# Tuning a minibinder against a bacterial GTPase

The edge of a beta sheet poses a particular chemical problem. Its backbone offers hydrogen bonds that water already satisfies, so a binder must replace that water while also fitting the greasy and charged side chains nearby. Here the edge belongs to a bacterial GTPase, and a 92-residue minibinder meets it with a strand, a helix and several loops.

Every structure and binding outcome here is computed, with no experiment behind it.

Target sequence: MIRSDLHVVLVDPHRPGDETSYHPGEANLRMADLVIINKVDSATPGQLAQVQAGVESVAKANVPVILADSVLTVADPDQVKGKRILVVGDGPTLTHGGMAYGAGTIAARQLGAAEIVSGRQFAVGSISDAYDTYPHMESEVPALGYSPEQLADLEATLNATEAELVLFATPVDLDQLVSVNKPLVAVAYELEERGGELAEILGDFDYYKLSGG

Starting binder: MYVVNLAEYAGIREYDINLILAGMPADLEEDAAAFAHLVARARGEDLLFKIRVRDARGRPLAVLLADARGRTLIAARDEREFERLKREGHRR

Modelled complex:
């Protein structure tokens, strides 16, 4: 029998803006074929225990539950050390998501950047407007969207700002979309399974469908 | 909302996922793409992942297409927009 789709609940034990850790709504957990608790490497024991207890109380008996870490990756990480770094972050995360900075700044700090350069001074168009509208933003340049006009504003801002390297932590690969006058290097989070059970768990599902594409 | 050129992905099978994100919504596309990459590694197959993303309350947030490396190829608001963008990406 071929199943039509996989229902996955991905849980972050850090729950933003909430002093009382809160689990997904009961219906969503009851329907889960797989639960993944992510970012365990940065969760407190209390945060993890609360999420595990909530999953246990609501999810289907014997639903697979996997623990995962959120691992930061950068190609050739030594290229960052000692340098003046310009960071591009995910626009929605920085703006209405309320984050002062994201994974790109974290990566630059971890890898020994000499400085994280602010994009504010030479920001153009929609990017300049974003800094004005969202004063909580620090140095990162927000990738607000990917229309031609938005990419032009981003490209102009990056090219005008003096830096030795650009790190981007956006879901879209900017290297294919903008022409930057300095090296442009991706930062990404990857999920790393703590156990080795996922391949077996997925083997019980037939997730393939014929593509109309 | 966007699509990349899909020509190099012709003939690769799609894998359908309903993904519920319980936590800070600010990481939605990153979490979905990272999840796709994890599944691809676990299966050892070159697949495309059609991911219907919902928040903890079940509200639709996005419909994404991701490759086996976790790169987002289509980002759409709903199924109708997803299908339109998919046609555009094939340039046909």
């Amino acid at each position: 029998m071929i199943r039509s789709d996989l229902h996955v609940v991905l849980v972050d034990p850090h729950r933003p803006g909430d002093e009382t850790s809160y689990h997904p709504g009961e219906a969503n957990l009851r329907m889960a074929d797989l639960v993944i608790i992510n970012k365990v490497d940065s969760a407190t024991p209390g945060q993890l225990a609360q999420v595990q207890a909530g999953v246990e109380s609501v999810a289907k008996a014997n639903v697979p539950v996997i623990l995962a870490d959120s691992v930061l990756t950068v190609a050739d990480p030594d290229q960052v050390k000692g340098k003046r770094i310009l960071v591009v972050g995910d626009g929605p995360t920085l703006t209405h998501g309320g984050m002062a900075y994201g994974a790109g700044t974290i990566a630059a700090r971890q890898l020994g950047a000499a400085e994280i350069v602010s994009g504010r001074q030479f920001a153009v168009g929609s990017i300049s407007d974003a800094y004005d509208t969202y004063p909580h933003m620090e140095s990162e340049v927000p990738a607000l969207g990917y229309s031609p006009e938005q990419l032009a504003d981003l490209e102009a801002t990056l090219n005008a700002t003096e830096a030795e390297l650009v790190l981007f932590a956006t879901p879209v690969d900017l290297d294919q979309l903008v022409s930057v006058n300095k090296p442009l290097v991706a930062v990404a989070y990857e999920l790393e399974e703590r156990g080795g059970e996922l391949a077996e768990i997925l083997g019980d599902f037939d997730y393939y469908k014929l593509s109309g594409g | 909302m966007y699509v990349v050129n899909l020509a190099e992905y012709a003939g690769i099978r799609e894998y359908d996922i309903n993904l519920i994100l319980a936590g800070m919504p600010a990481d939605l596309e990153e979490d979905a793409a990272a999840f796709a990459h994890l599944v691809a590694r676990a299966r050892g197959e070159d697949l495309l992942f059609k991911i219907r993303v919902r928040d903890a309350r079940g509200r639709p947030l996005a419909v994404l297409l991701a490759d086996a490396r976790g790169r987002t190829l289509i980002a759409a608001r709903d199924e109708r927009e997803f299908e339109r963008l998919k046609r555009e990406g094939h340039r046909r």

The binder's first strand pairs with the backbone of target Leu6, Val8 and Leu10, while its first helix lies against target Leu191, Leu198 and Ala199. Each mutant is made from, and compared with, the working design, meaning the best binder so far.

## 1. E14G/Y15F

On the binder's first strand, Glu14 has no lasting target contact and Tyr15 grazes target Leu6. The pair is likely a wash. Phe15 rests on target Leu6, Phe205 and Asp206, and Gly14 forms a backbone hydrogen bond with target Tyr208, without apparent benefit.

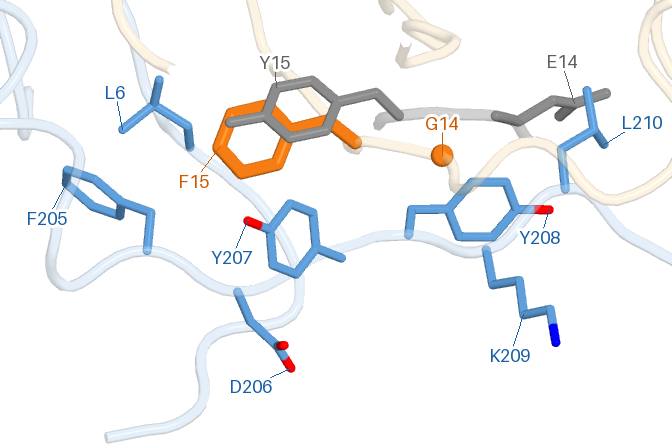
E14G/Y15F near target Leu6, Phe205 and Tyr208, with old side chains gray, new ones orange and target residues blue. Only one of the repeated predictions is pictured each time, with dashes for its possible hydrogen bonds; only those that persist from model to model count as bonds in the text.

## 2. R43L

Binder Arg43, on the first helix, just reaches target Leu202. The sequence containing R43L is predicted to bind with unchanged tightness. Leucine settles against Leu202, but perhaps this contact is too peripheral to matter.

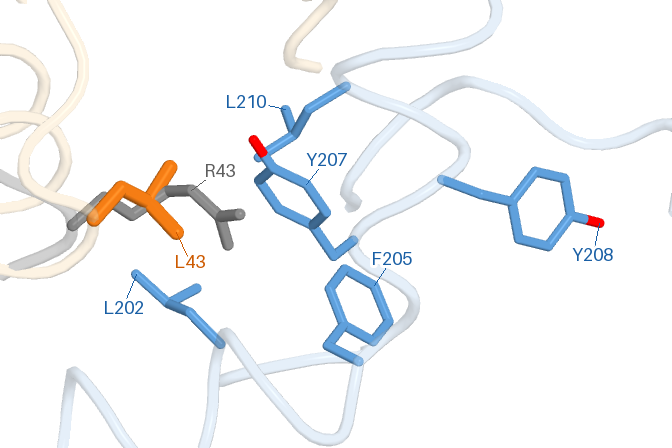
R43L beside target Leu202, Phe205 and Tyr207.

## 3. A34L

Ala34 sits in the binder's helix against target Leu191. The A34L variant is modelled as a weaker binder than the working design. Leucine also reaches target Tyr189 and Glu190, but the binder shifts and its Ala22 loses a backbone hydrogen bond to target Asp12. A branched side chain may be hard to fit here.

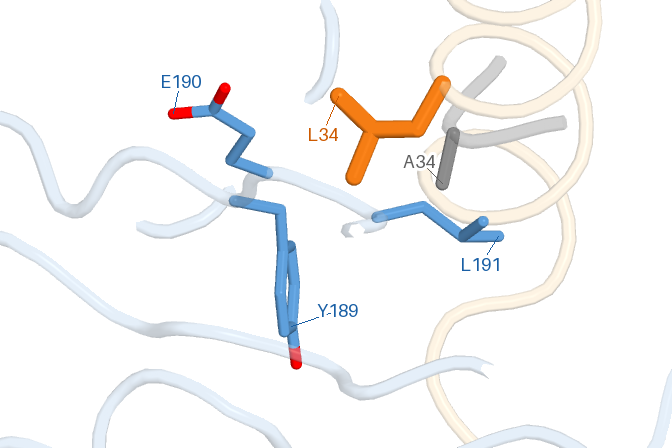
A34L with target Tyr189, Glu190 and Leu191.

## 4. E14H/A26H

Binder Glu14 has no stable partner, and Ala26, in a loop, brushes target Thr93. This variant is predicted to bind about as well. His14 stays unengaged and His26 only skims target Lys39 and Thr93, probably too lightly to count.

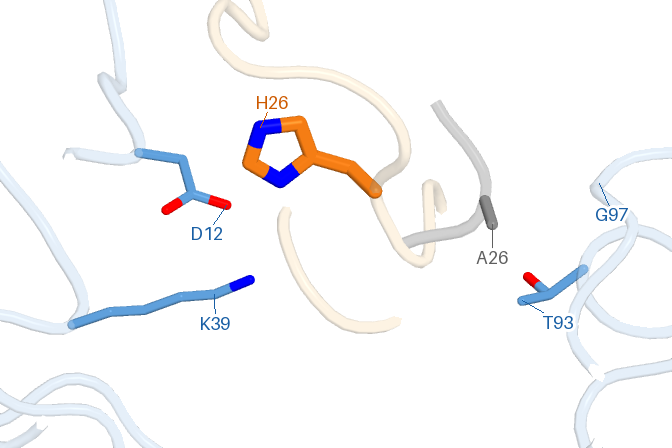
A26H near target Asp12, Lys39 and Thr93.

## 5. D55H

Asp55, in a binder loop, makes glancing contact with target Asn28. For D55H, we'd expect binding on par with the working design's. Histidine is no more involved, suggesting that this side chain contributes little.

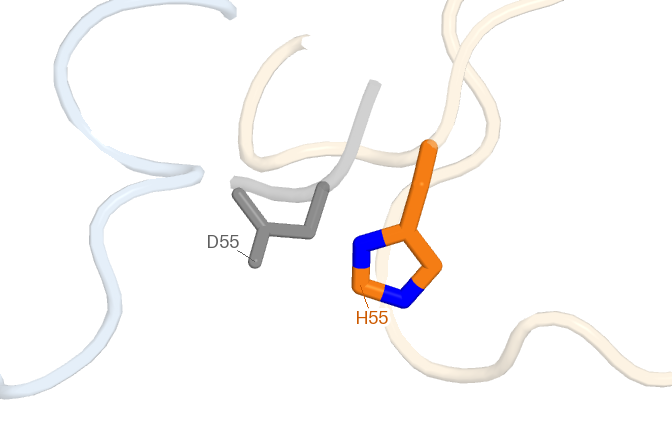
D55H, with no target residue close enough to be drawn.

## 6. E14G/A22E

Binder Glu14 is unengaged, while Ala22, just past the strand, hydrogen-bonds to the backbone of target Leu10 and Asp12 and touches Val11 and Pro24. The combination likely makes no difference. Glu22 keeps the Leu10 bond and lies against target Val9 and Val11, but loses the Asp12 bond. Gains elsewhere, including Gly14's backbone bond to target Tyr208, may compensate.

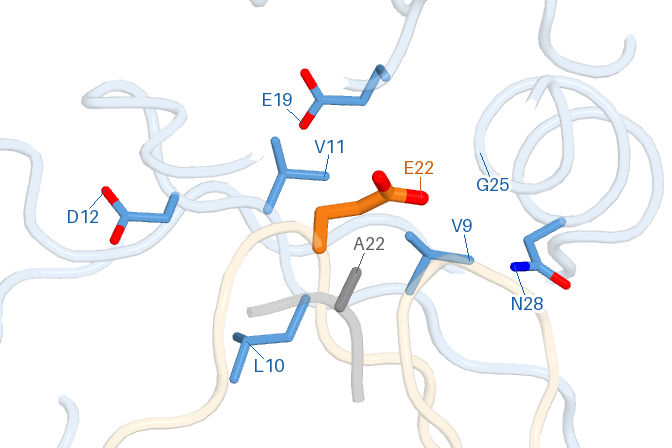
A22E among target Val9, Leu10, Val11 and Asp12.

## 7. Y2W

Tyr2, near the binder's N-terminus, leans on target Tyr146 and Val172. The sequence containing Y2W is computed to bind about as tightly. Tryptophan holds no consistent contact, so this patch seems dispensable in the working design.

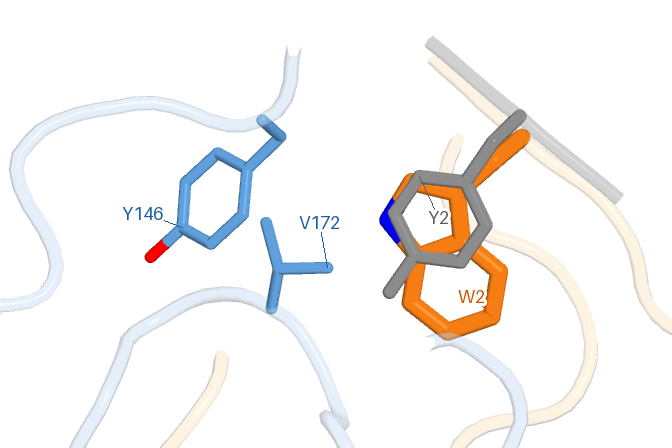
Y2W with target Tyr146 and Val172.

## 8. E45A

Binder Glu45 lies in a loop after the helix, without a regular target partner. The E45A variant is no different in predicted binding. Alanine finds no partner either, which probably explains why the charge can go.

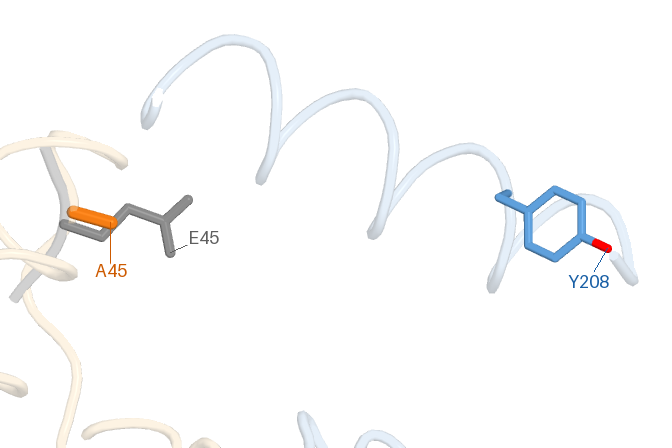
E45A near target Tyr208.

## 9. E14N/N18G

Unlike the unengaged Glu14, binder Asn18 pairs with the backbone of target Leu6 and Val8 and hydrogen-bonds to Asp5. The variant is modelled to bind about as well. Gly18 retains only the Leu6 bond, and the binder shifts, bringing its Asp31 and Ala34 to target Tyr189. These helix contacts may offset the frayed strand pairing.

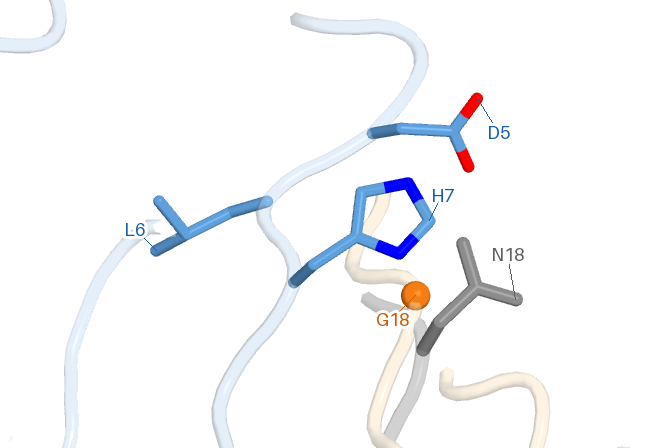
N18G opposite target Asp5, Leu6 and His7.

## 10. I20F/A42G

Binder Ile20 pairs with the target strand and touches its Val9 and Asn28, while Ala42, on the helix, meets target Leu198 and Ala199. We'd expect this mutant to bind more weakly than the working design. Phe20 keeps its contacts and adds target His7, but Gly42 hardly reaches its partners, and binder Arg41 loses a hydrogen bond to target Leu191. Glycine removes a methyl group and tends to loosen helices, making it a plausible culprit, though neither mutation is tested alone.

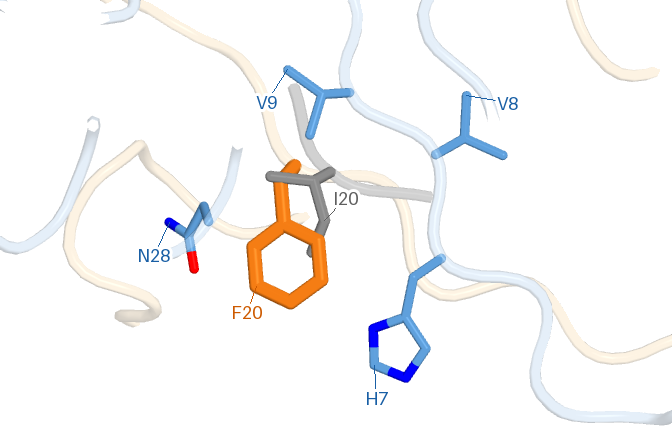
I20F with target His7, Val8, Val9 and Asn28.

## 11. A34N/R43L

In the binder's helix, Ala34 rests on target Leu191 and Arg43 grazes target Leu202. A34N/R43L is likely a setback. Asn34 keeps the Leu191 contact and hydrogen-bonds to the backbone of target Tyr189, while Leu43 meets Leu202. Since R43L alone is neutral, suspicion falls on asparagine, whose new bond may not repay the cost of stripping water from its amide.

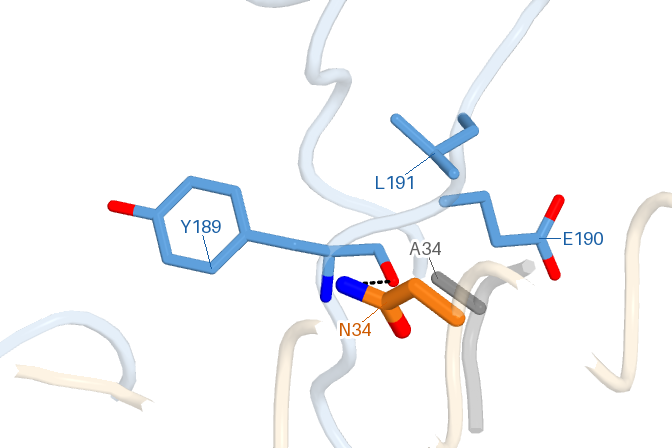
A34N against target Tyr189, Glu190 and Leu191.

## 12. E29D/A34R

Glu29, early in the binder's helix, touches target Pro171, and Ala34 touches target Leu191. This sequence is predicted to bind with unchanged tightness. Asp29 loses its contact, while Arg34 lies along target Tyr189 and forms a salt bridge with Glu190. Size alone evidently doesn't rule out a residue at position 34: arginine's flexibility and charge may pay for its bulk.

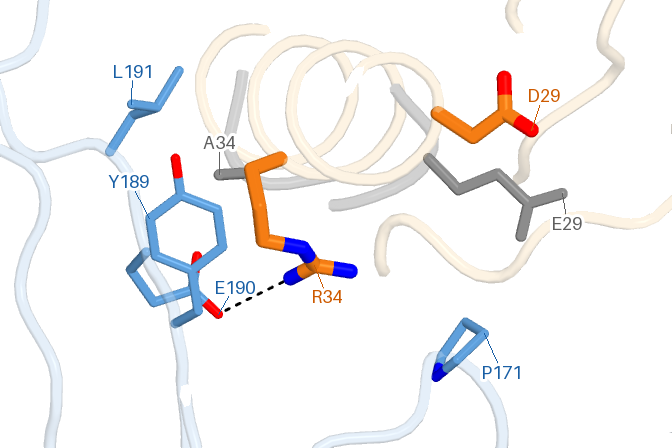
E29D/A34R with target Pro171, Tyr189 and Glu190.

## 13. E29L

Here binder Glu29, the neighbor of target Pro171, changes alone. The E29L variant matches the working design in modelled binding. Leucine makes only faint contact with the proline, suggesting that little depends on this side chain.

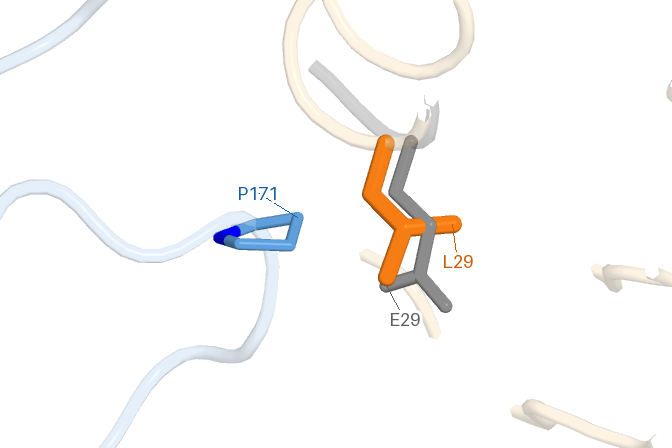
E29L beside target Pro171.

## 14. R13L/R41I

Binder Arg13, in a loop, has no persistent contact, whereas Arg41, on the helix, hydrogen-bonds to the backbone of target Leu191. The variant is predicted to bind far worse. Leu13 merely brushes target Met1, Ile41 loses touch with the target, and the binder shifts. Isoleucine's side chain cannot donate a hydrogen bond, so a lost helix anchor is a reasonable explanation, although R13L may contribute.

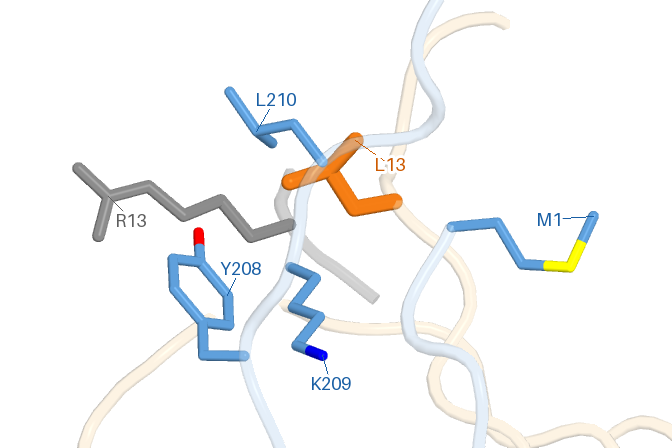
R13L near target Met1, Tyr208 and Leu210.

## 15. F35L

Phe35 projects from the binder's helix onto target Val8 and Ile36. For F35L, we'd expect stronger binding than the working design's. Leucine touches target Val8 and Leu191, and the binder resettles with its Tyr15 against target Asp5 and Leu6. A smaller hydrophobic side chain may let helix and strand seat better together. F35L is carried forward into the working design.

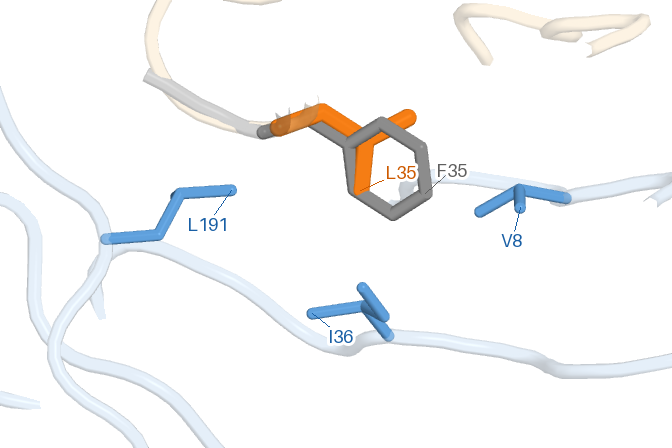
F35L among target Val8, Ile36 and Leu191.

## 16. A22H

Binder Ala22 now touches target Val11, Asp18 and Glu19, with backbone bonds to Leu10 and Asp12. A22H is likely a wash. Histidine preserves those bonds and the Val11 contact. With glutamate also tolerated earlier, this loop position seems undemanding about its side chain.

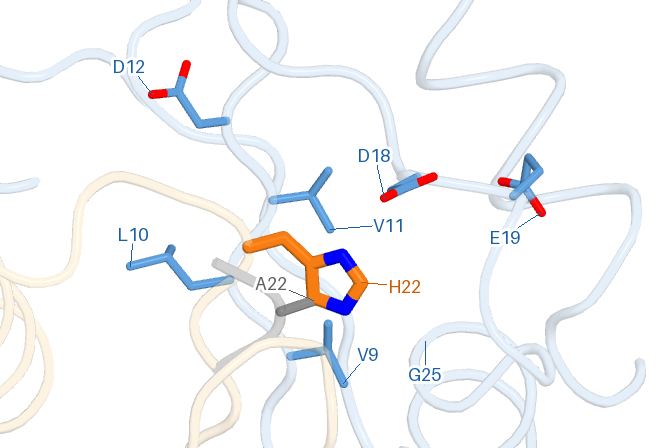
A22H with target Leu10, Val11 and Asp12.

## 17. L21Y/T72L

Leu21, on the binder's strand, lies against target Leu10, while Thr72, in a later loop, has no settled contact. The sequence containing both mutations is predicted to bind more tightly. Tyr21 stays on Leu10, and Leu72 nestles against target Pro171 and Val172, forming a backbone hydrogen bond with the proline. Covering that nonpolar patch could explain the gain, but the tyrosine's share cannot be separated. Both mutations join the working design.

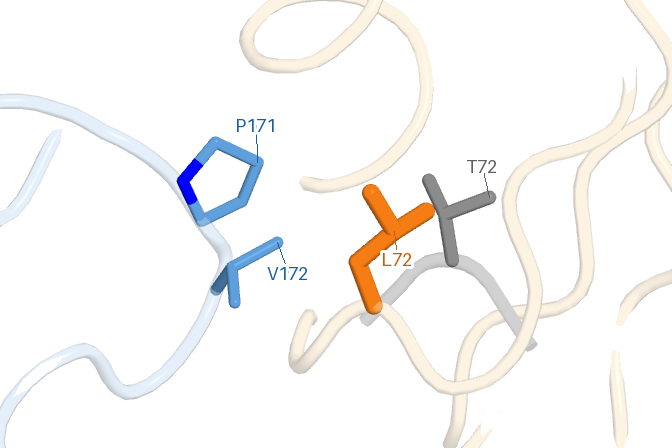
T72L beside target Pro171 and Val172.

## 18. E30R/L72I

Glu30, on the binder's helix, touches target Pro171, Tyr189 and the like-charged Asp90, while binder Leu72 holds target Pro171 and Val172. This variant is computed to bind worse. Arg30 removes the apparent repulsion but keeps only Tyr189, and Ile72 still touches Pro171 but loses the backbone bond and Val172. Isoleucine's branch near the backbone may fit poorly, though either mutation could be responsible.

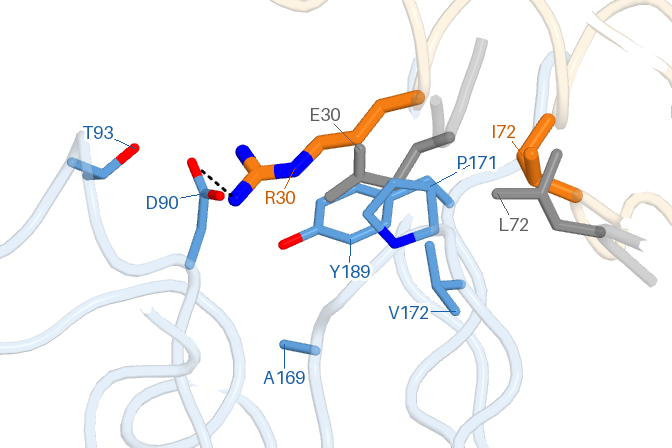
E30R/L72I with target Asp90, Pro171, Val172 and Tyr189.

## What this target wants

The best design carries L21Y/F35L/T72L and is predicted to bind far better than the start, with a confidently modelled interface.

Final binder: MYVVNLAEYAGIREYDINLIYAGMPADLEEDAAALAHLVARARGEDLLFKIRVRDARGRPLAVLLADARGRLLIAARDEREFERLKREGHRR

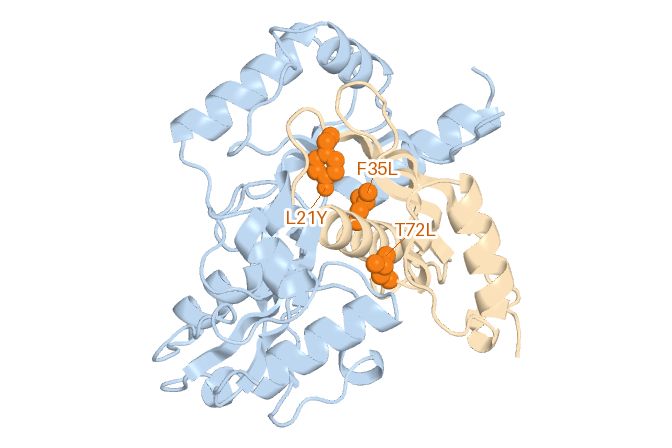
The final complex, with the target pale blue, the binder pale orange and side chains that differ from the start as orange spheres.

The predictions favor a binder strand, around positions 16 to 22, that pairs with the backbone of target Leu6, Val8 and Leu10 and covers nearby side chains with aliphatic or aromatic residues at 19 to 21. Beside it, they prefer leucine to phenylalanine at binder position 35, against target Val8. They also favor binder Leu72 on target Pro171 and Val172, in company with Tyr21.

Along the binder's helix, the models support keeping alanine at 34, where leucine and asparagine fare poorly and arginine only breaks even. Binder Leu38 and Ala42 supply nonpolar contact around target Leu198, and Arg41 and Glu30 are worth retaining. The evidence against Gly42, Ile41, Arg30 and Ile72 comes from double mutants, so they and their companion mutations are best treated as suspects to avoid.

Binder positions 2, 14, 22, 26, 29, 43, 45 and 55 tolerate the substitutions tried without predicted gain. Extra contacts alone are a poor guide: the predictions favor well-fitted hydrophobic side chains that let strand, helix and loop all sit against the target at once.